Student: The target is a PRELI/MSF1 domain-containing protein from Euteleosteomorpha, and the sequence shown may be only one domain of it. The binder is a 70-residue minibinder.
Target sequence: MVKYFCNNTDIKSTWDHVVSAFWQRYPNPFSTHVLTEDVVYREVTADHQLLSRRLLMKTNRLPRWAERFFPTGMSRSVYIIEDSIVDPVNRTLTTYTWNLNHTTLMSVEERCVFQGSVEHPATTQLKREAWISSSIYGFSRPIQRSGELLLKL
Starting binder sequence: MKKKVEKMLEGLSPENRALVLYWPMMSEVARLKFYIKLQENGDDLSDDEIEEKLEEYLEKDLLEIVKAFQ

The predicted pose of the binder on its target:
Amino acid sequence: MVKYFCNNTDIKSTWDHVVSAFWQRYPNPFSTHVLTEDVVYREVTADHQLLSRRLLMKTNRLPRWAERFFPTGMSRSVYIIEDSIVDPVNRTLTTYTWNLNHTTLMSVEERCVFQGSVEHPATTQLKREAWISSSIYGFSRPIQRSGELLLKL
Amino acid sequence: MKKKVEKMLEGLSPENRALVLYWPMMSEVARLKFYIKLQENGDDLSDDEIEEKLEEYLEKDLLEIVKAFQ
């Protein structure tokens, strides 16, 4: 059984700024929880899309008030793959992220689409989806969506 | 805000509490939105002001996820 989440929000910024911020946010003083960030693959397609894969290593930090709700003894390091597609023709940034470790507890695949608007160019629409499974709670393993996207490359 | 989040977490199953807490720690969406907002505002916030605003953004994101799994 896979749990699903979806929401839609607006970002009060242009699509060009959102894409720029997406590539510039590491390293910065607001992301000290990200220990390493490596672009391990990048290609510009014939259709002028930028395909990228980043490997992130992060520390998990719970607020103290939240610690009582979470199992103790888990490794603090989380390894995450982030696949991204920049499509300047359609003005979308699409991301797929999933964790590589702690998969017994939770496997999370998150898809985000940041869509620019001609009608409202100062805003960017964000659709955020996630598929979550857990071996401990008897969920099925999620389907690797980003693997399908980039494995053909 | 933290008391409201704690109360809603107590209403969830242990499974859903683990899910709601684990997923936002791995997701970068709220932090990206926060970074964009700081760049749009272009202000010189102190480190304490930045930390307070970031905590607020992260808690809003968590609250949305908690509501989805109530």
How does the starting design sit?

Tutor: It is a bundle of four helices, modelled against the target. Helix 1 lies along target Trp65 and Arg68. Helix 2 runs over a greasy strip that includes target Phe5, Phe70, Met106 and Val108. Helix 3 covers target Ala21, Arg25 and Phe30, and helix 4 reaches target Phe5 with its far end. Structures and outcomes alike are computed, not measured: a structure prediction model scores each interface, and comparing those scores gives the effect of each edit.

Student: Trial 1 is M25A. Met25, near the end of helix 2, packs on target Asn60, Leu62 and Phe70, and its backbone hydrogen-bonds to target Lys58. Is M25A harmful or helpful to the complex?

Tutor: Harmful, and the predicted loss is large, so the parent sequence stays as it is. Ala25 keeps the backbone hydrogen bond but loses all the packing. Alanine is probably too short to fill the space here.

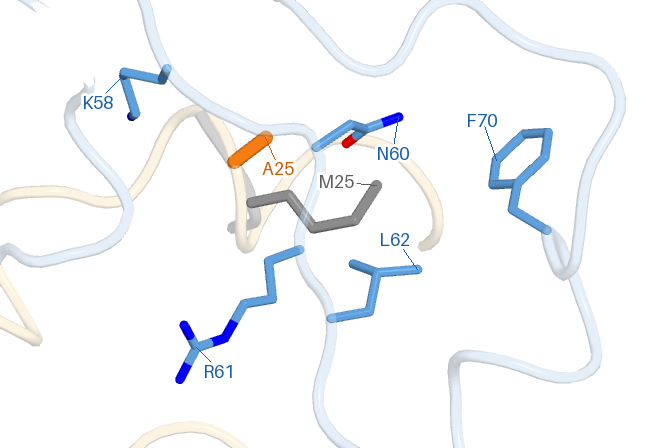
M25A, with the old side chain in gray, the new one in orange and target residues Lys58, Asn60, Arg61, Leu62 and Phe70 in blue. The close-ups each come from a single predicted structure, whose polar contacts are dashed; the text follows the consensus of the predictions, so the two can differ.

Student: Trial 2 is V29W. Val29, early in helix 3, packs on target Arg128. Does the tryptophan make this a better or a worse binder?

Tutor: A much worse binder, by prediction, and the edit is dropped. Trp29 touches more of the target, namely Ile11, Phe114, Leu126 and Arg128, but neighbouring Lys33 loses its contacts with target Thr9 and Ile11. The likely problem is bulk: a large side chain gains its contacts at its neighbours' expense.

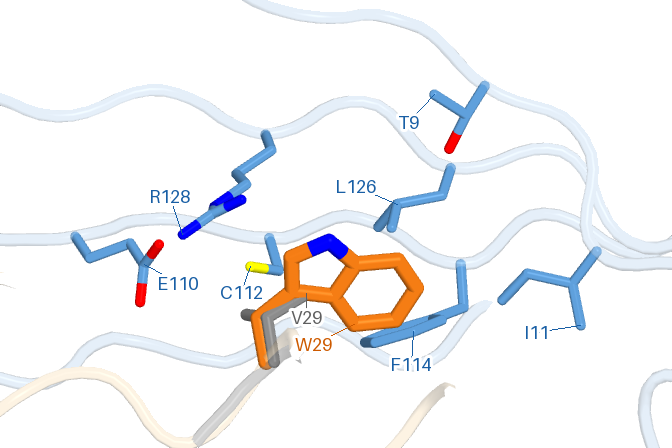
V29W beside target residues Ile11, Glu110, Phe114, Leu126 and Arg128.

Student: Trial 3 is L32Q. Leu32, in helix 3, packs on target Ala21, Phe22, Arg25 and Phe114. Where does the variant stand relative to the parent sequence?

Tutor: Far behind it, in the model's estimate, so Leu32 stays. Gln32 holds only target Arg25, by packing and a hydrogen bond. A polar side chain is presumably a poor match for a mostly greasy pocket.

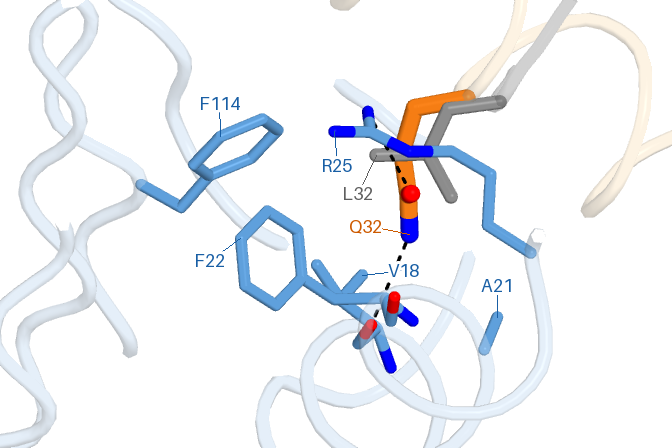
L32Q beside target residues Val18, Ala21, Phe22, Arg25 and Phe114.

Student: Trial 4 is F69N. Phe69, near the end of helix 4, packs on target Lys3 and Phe5. Harmful or helpful?

Tutor: Harmful, the predictions say, and the parent sequence is unchanged. Asn69 only grazes target Tyr4 and Phe5, and binder residues Lys2 and Val5 also come away from target Trp65. A small polar group likely cannot replace the aromatic ring's packing.

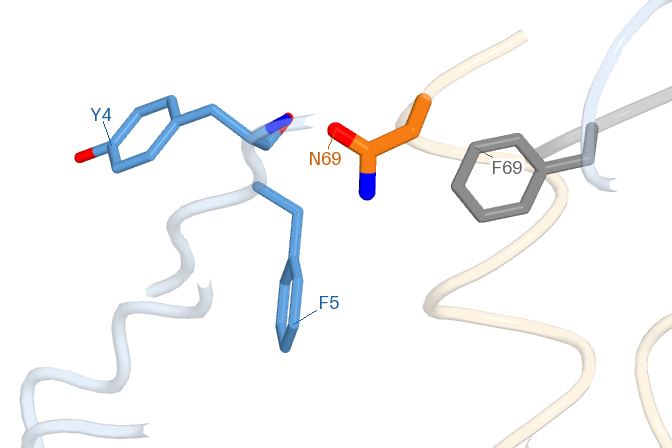
F69N beside target residues Tyr4 and Phe5, with the old binder laid onto the new pose.

Student: Trial 5 is Y22E. Tyr22, in helix 2, packs on target Phe70, Leu105 and Met106. Is the result a better or a worse binder?

Tutor: A far worse one, as predicted, and it is not kept. The model finds no placement it trusts, so there are no new contacts to read. Putting a negative charge among greasy target residues is a plausible cause.

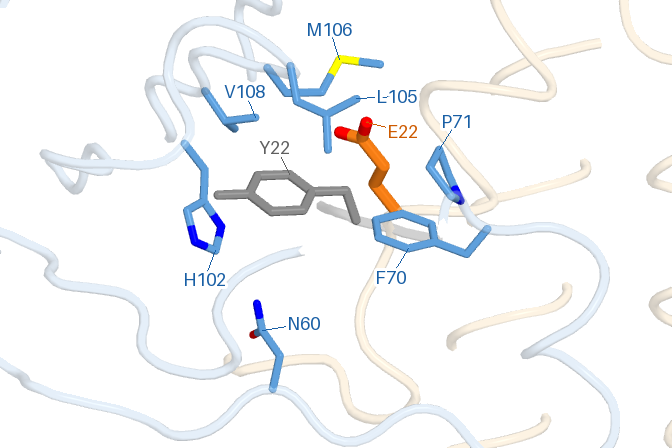
Y22E laid onto the earlier design's pose, near target residues Phe70, Leu105, Met106 and Val108.

Student: Trial 6 is F69Q, back at the Phe69 that packs on target Lys3 and Phe5. Where does this variant stand?

Tutor: Behind the parent sequence, by prediction, so Phe69 remains. Gln69 packs on target Lys3 but loses Phe5, and the whole binder shifts, with helix 1 leaving target Trp65 for Ser135 and Ile136. As with asparagine, the likely cost is swapping an aromatic side chain for a polar one.

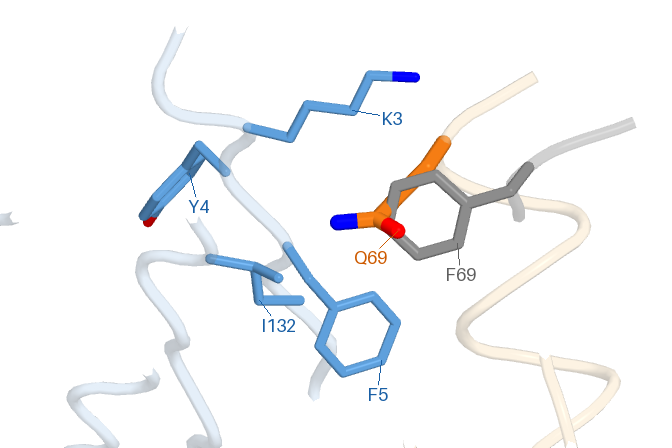
F69Q beside target residues Lys3, Tyr4, Phe5 and Ile132.

Student: Trial 7 is R17S. Arg17, in helix 2, packs on target Phe69. Does losing that long side chain help or harm the complex?

Tutor: It is predicted to do great harm, and the edit is discarded. Again the model settles on no reliable pose. Serine is too short to cover Phe69 as arginine does, but one lost contact hardly explains so large a drop.

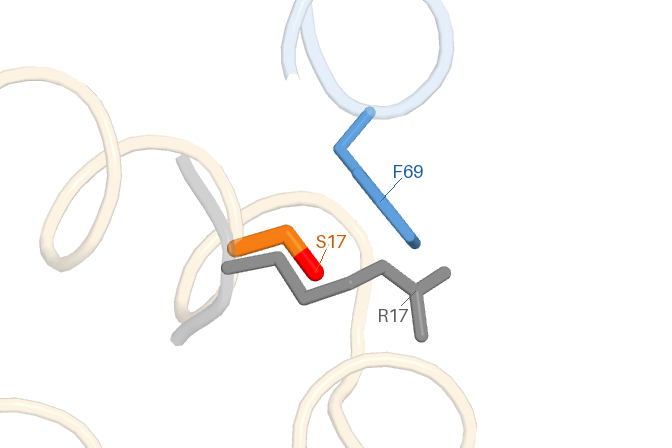
R17S laid onto the earlier design's pose, near target residue Phe69.

Student: Trial 8 is E15P. Glu15, in helix 2, packs on target Lys3, Tyr137 and Phe139 and forms a salt bridge with Lys3. Better binder or worse?

Tutor: Much worse, on the computed scores, so Glu15 stays. Pro15 keeps only target Phe139. Proline carries no charge to pair with Lys3 and fits poorly inside a helix; either could be to blame.

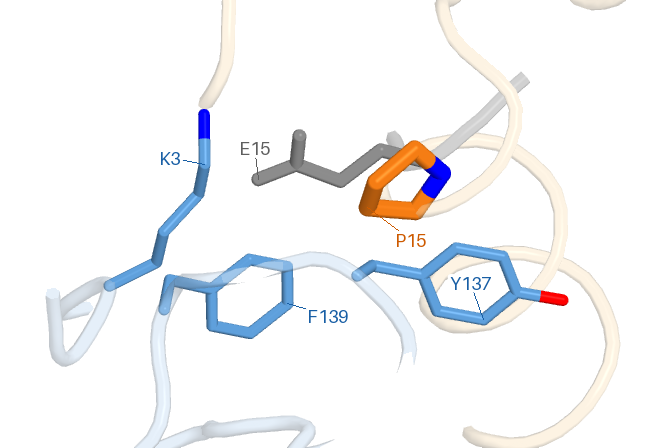
E15P beside target residues Lys3, Tyr137 and Phe139.

Student: Trial 9 is V29S, at the valine that packs on target Arg128. Where does it stand against the parent sequence?

Tutor: Behind, according to the predictions, and it is not carried forward. Ser29 gains hydrogen bonds to target Glu110 and Arg128, yet binder residues Arg17, Leu21 and Met25 each lose a packing contact. The new polar contacts apparently don't make up for the lost greasy ones.

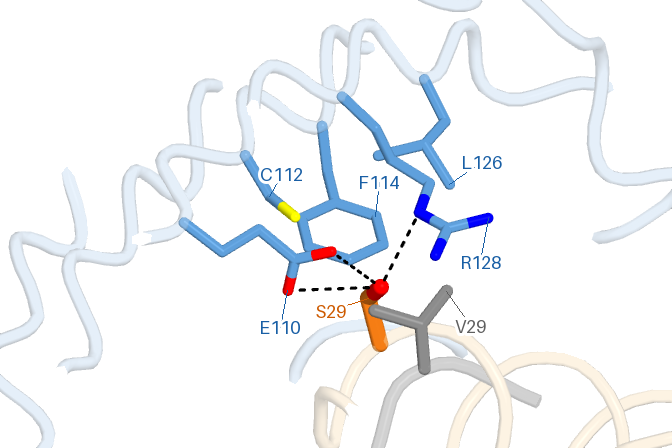
V29S beside target residues Glu110, Cys112, Phe114, Leu126 and Arg128.

Student: Trial 10 is P24A. Pro24 lies in helix 2 and has no steady contact with the target. Is the edit harmful or helpful?

Tutor: Helpful, by prediction, so P24A joins the parent sequence. Ala24 itself just brushes target Leu62, while Leu21 now packs on Leu62 and Tyr22 reaches target Asn99 and His102. Alanine suits a helix better than proline, which may let the neighbours settle.

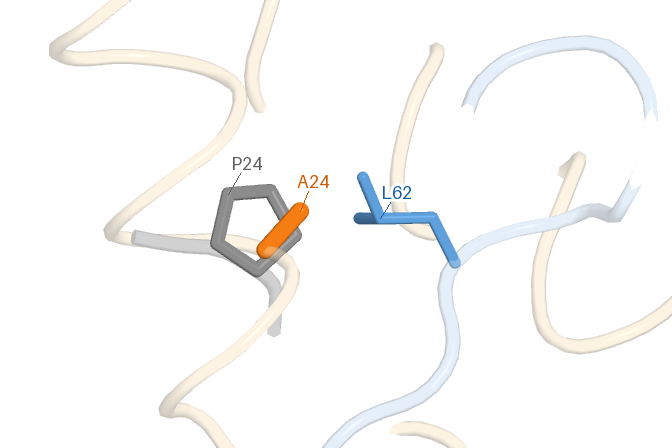
P24A beside target residue Leu62.

Student: Trial 11 is W23F, on top of P24A. Trp23, in helix 2, packs on target Phe5, Val108, Ala130 and Ile132 and hydrogen-bonds to target Glu110. Does this give a better or a worse binder?

Tutor: A better binder, the model predicts, and W23F is carried forward too. Phe23 keeps all four packing contacts and packs on Glu110 in place of the hydrogen bond. A smaller aromatic ring seems to be enough for this greasy patch.

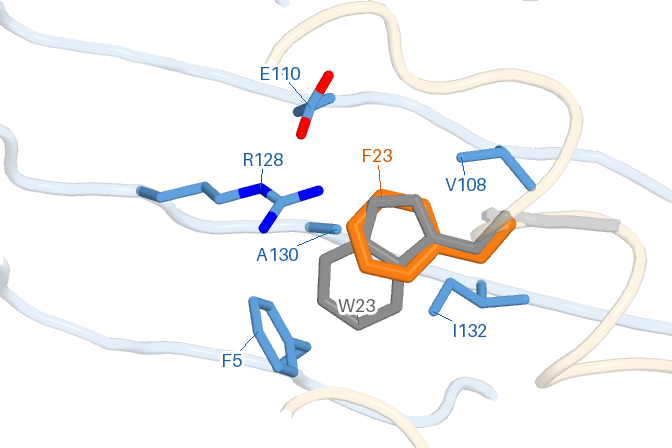
W23F beside target residues Phe5, Val108, Glu110, Ala130 and Ile132.

Student: Trial 12 is K67E. Lys67, in helix 4, has no steady target contact. Where does the variant stand?

Tutor: Level with the parent sequence, as computed, so the edit is not adopted. Glu67 touches nothing steadily either. Reversing a charge probably matters little this far from the target.

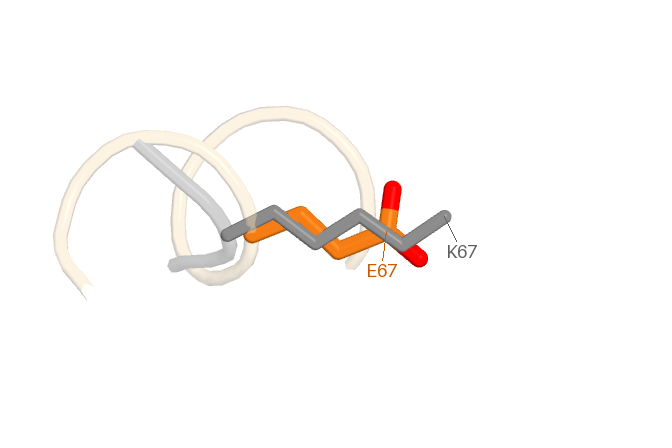
K67E, with no target residue close enough to be drawn.

Student: Trial 13 is E55I. Glu55, in helix 4, packs on target Pro63, and its side chain hydrogen-bonds to the backbone of target Arg64. Helpful or harmful?

Tutor: Neither; the prediction is roughly neutral, and Glu55 stays. Ile55 barely meets Pro63 and has no hydrogen bond. This contact seems to carry little weight.

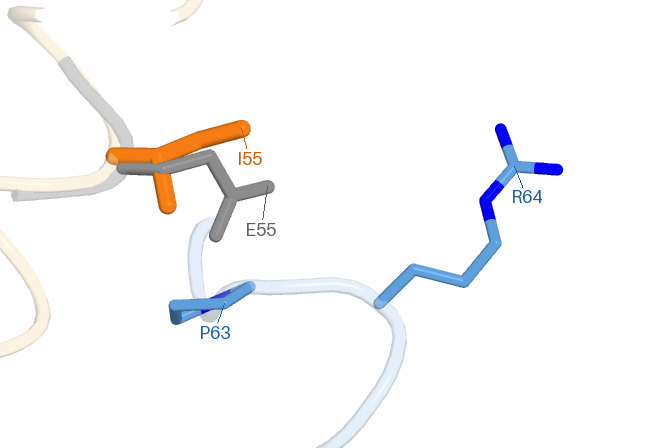
E55I beside target residues Pro63 and Arg64.

Student: Trial 14 is E40T. Glu40, in helix 3, hydrogen-bonds to target Ser13 and His17 and packs on His17. Is the threonine variant a better or a worse binder?

Tutor: Comparable, on the model's scores, so the parent sequence stands. The shorter Thr40 only skims His17. Losing both hydrogen bonds costs little, which suggests they add little.

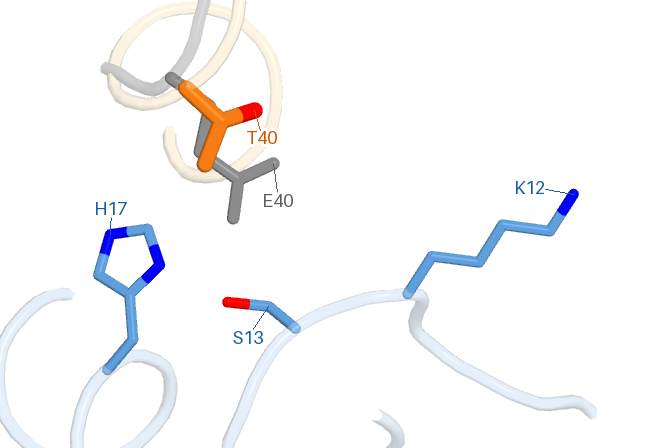
E40T beside target residues Lys12, Ser13 and His17.

Student: Trial 15 joins three helix 3 edits, E28R/V29P/L38E. Glu28 forms a salt bridge with target Lys58 and hydrogen bonds to Tyr26 and His33; Val29 packs on target Arg128, and Leu38 on target Phe30. Where does this one stand?

Tutor: Far behind the parent sequence, by prediction, and all three are dropped. The pose shifts: Arg28 moves to target Leu149 and Leu150, while Pro29 and Glu38 hold nothing steadily. Arginine cannot pair with Lys58 as glutamate does, but the trial cannot divide the blame.

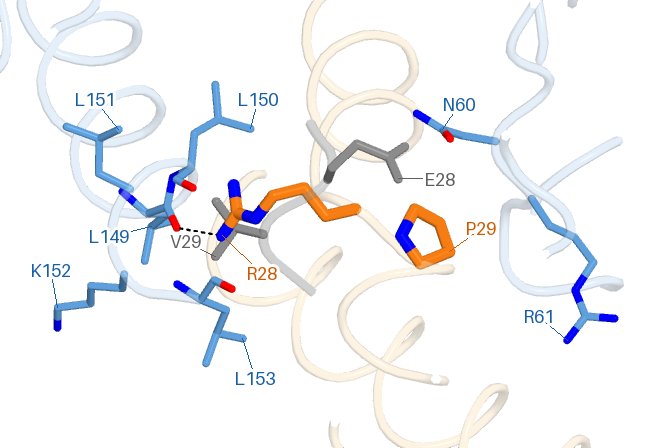
E28R and V29P near target residues Asn60, Arg61, Leu149 and Leu150, with the old binder laid onto the new pose.

Student: Trial 16 is K2L/L9V/V29N. In helix 1, Lys2 packs on target Trp65, and Leu9 on Trp65 and Phe69; Val29 packs on target Arg128. Harmful or helpful?

Tutor: Harmful, the model predicts, so none is kept. Leu2 still packs on Trp65 and Asn29 on Arg128, but Val9 loses both its contacts. The shorter valine may fall short of them, though the three edits cannot be separated.

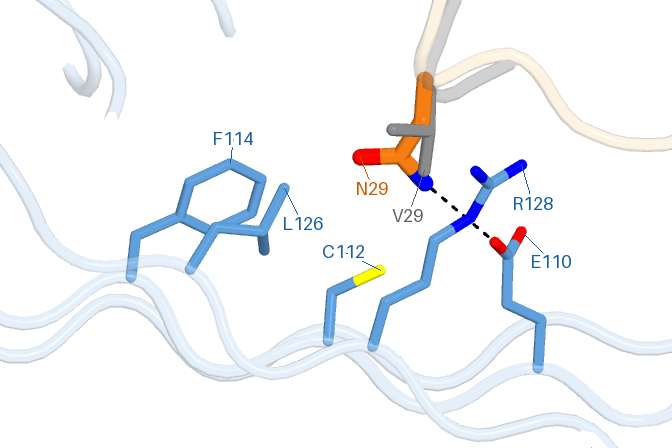
V29N, one of the three edits, beside target residues Glu110, Cys112, Phe114, Leu126 and Arg128.

Student: Trial 17 is F23L/K33E/L58Q. Phe23 packs on target Phe5, Val108, Glu110, Ala130 and Ile132; Lys33 hydrogen-bonds to target Thr9 and packs on Ile11; Leu58, in helix 4, packs on target Pro63. Better or worse?

Tutor: Neither; it is predicted to stay comparable, and the parent sequence is unchanged. Leu23 keeps only Phe5 and Ala130, Glu33 keeps Ile11, and Gln58 keeps Pro63 and adds a hydrogen bond to the backbone of target Arg61. Small gains and losses may cancel, but the contacts don't settle it.

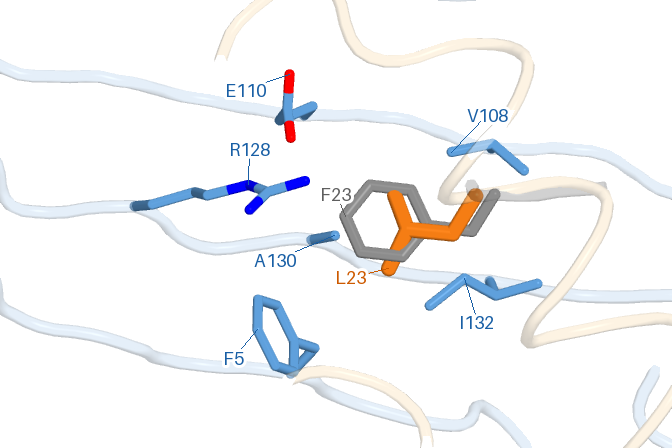
F23L, one of the three edits, beside target residues Phe5, Val108, Glu110, Ala130 and Ile132.

Student: Trial 18 is M25A/R31F/Q39R. Met25 now packs on target Asn60, Leu62, Phe70 and Val78. In helix 3, Arg31 packs on target His33 and Arg61, close to Arg61's like charge, and Gln39 hydrogen-bonds to target His17. Where does the variant stand?

Tutor: Ahead of the parent sequence, by prediction, so all three are carried forward. Ala25 keeps Asn60, Leu62 and Phe70. Phe31 packs on target Arg25, Tyr26, Phe30, Ser31 and His33, and Arg39 hydrogen-bonds to Ser20. Phe31 also removes the like-charge clash, a plausible gain, but the credit is shared. M25A does badly alone in the starting design, so its effect may depend on the surrounding sequence.

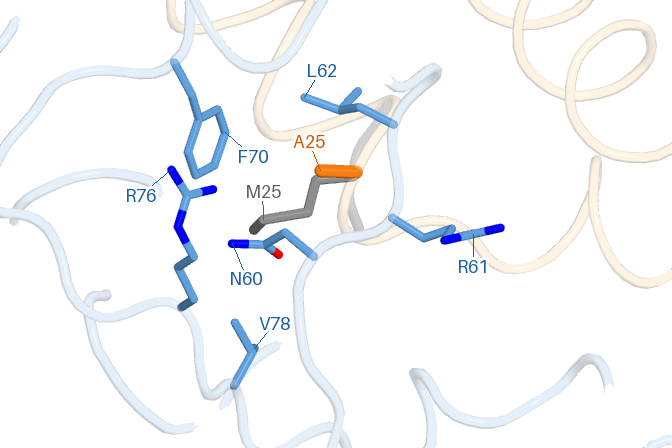
M25A, one of the three edits, beside target residues Asn60, Arg61, Leu62, Phe70 and Val78.

Student: Trial 19 is L19M/L38Q/D61S. Leu19, in helix 2, packs on target Lys3, Ile132 and Phe139; Leu38 packs on target Phe30; Asp61, in helix 4, forms a salt bridge with target Arg128. Does this help or harm?

Tutor: It is predicted to be very harmful, and the parent sequence stays. Met19 moves to target Met106, Phe139, Pro142 and Ile143, Gln38 still packs on Phe30, and Ser61 touches nothing steadily. Serine has no charge to pair with Arg128, a likely part of the loss, though not separable from the rest.

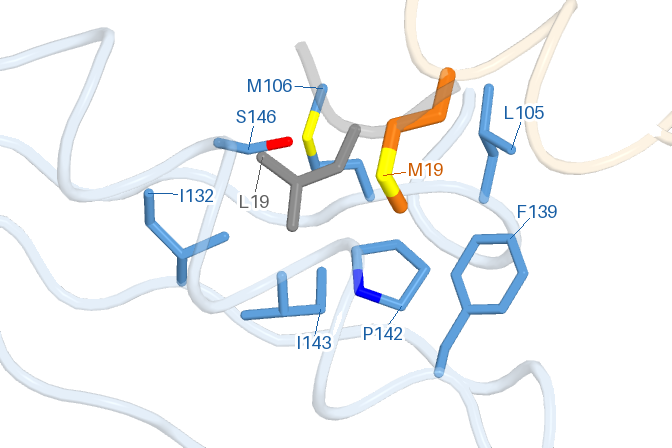
L19M, one of the three edits, beside target residues Met106, Ile132, Phe139, Pro142 and Ile143.

Student: So which design is the overall best?

Tutor: The one from trial 18, which carries P24A/W23F/M25A/R31F/Q39R and is predicted to be far better than the start.
Best binder sequence: MKKKVEKMLEGLSPENRALVLYFAAMSEVAFLKFYIKLRENGDDLSDDEIEEKLEEYLEKDLLEIVKAFQ

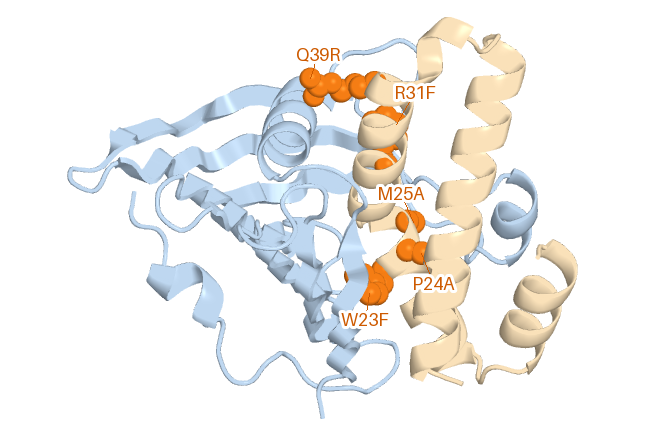
The whole final complex, with the target in pale blue, the binder in pale orange and the side chains that differ from the start as orange spheres.

Student: What does this target want from a binder?

Tutor: The predictions favor greasy side chains at the centre. Leu32 should stay nonpolar among target Ala21, Phe22 and Phe114. Position 69 wants its aromatic ring against Phe5, since both polar replacements lose ground. Tyr22 should not become a charged glutamate. Position 23 favors phenylalanine over tryptophan, and leucine may do, though it is tried only in company.

Position 29 favors modest, nonpolar valine: tryptophan and serine each do worse alone, and proline and asparagine appear only in losing combinations. Leu38 is also best left greasy, with less certainty, because both polar versions arrive alongside other edits.

Around that centre, keep Arg17 over target Phe69, and keep proline out of helix 2 at positions 15 and 24. Matching charges look worth keeping, Glu28 with target Lys58 and Asp61 with target Arg128, though neither is tested alone. Phe31 and Arg39 look promising beside target Phe30 and Ser20, but they share their credit with Ala25. Positions 40, 55 and 67 tolerate change, so they are poor places to look for large gains.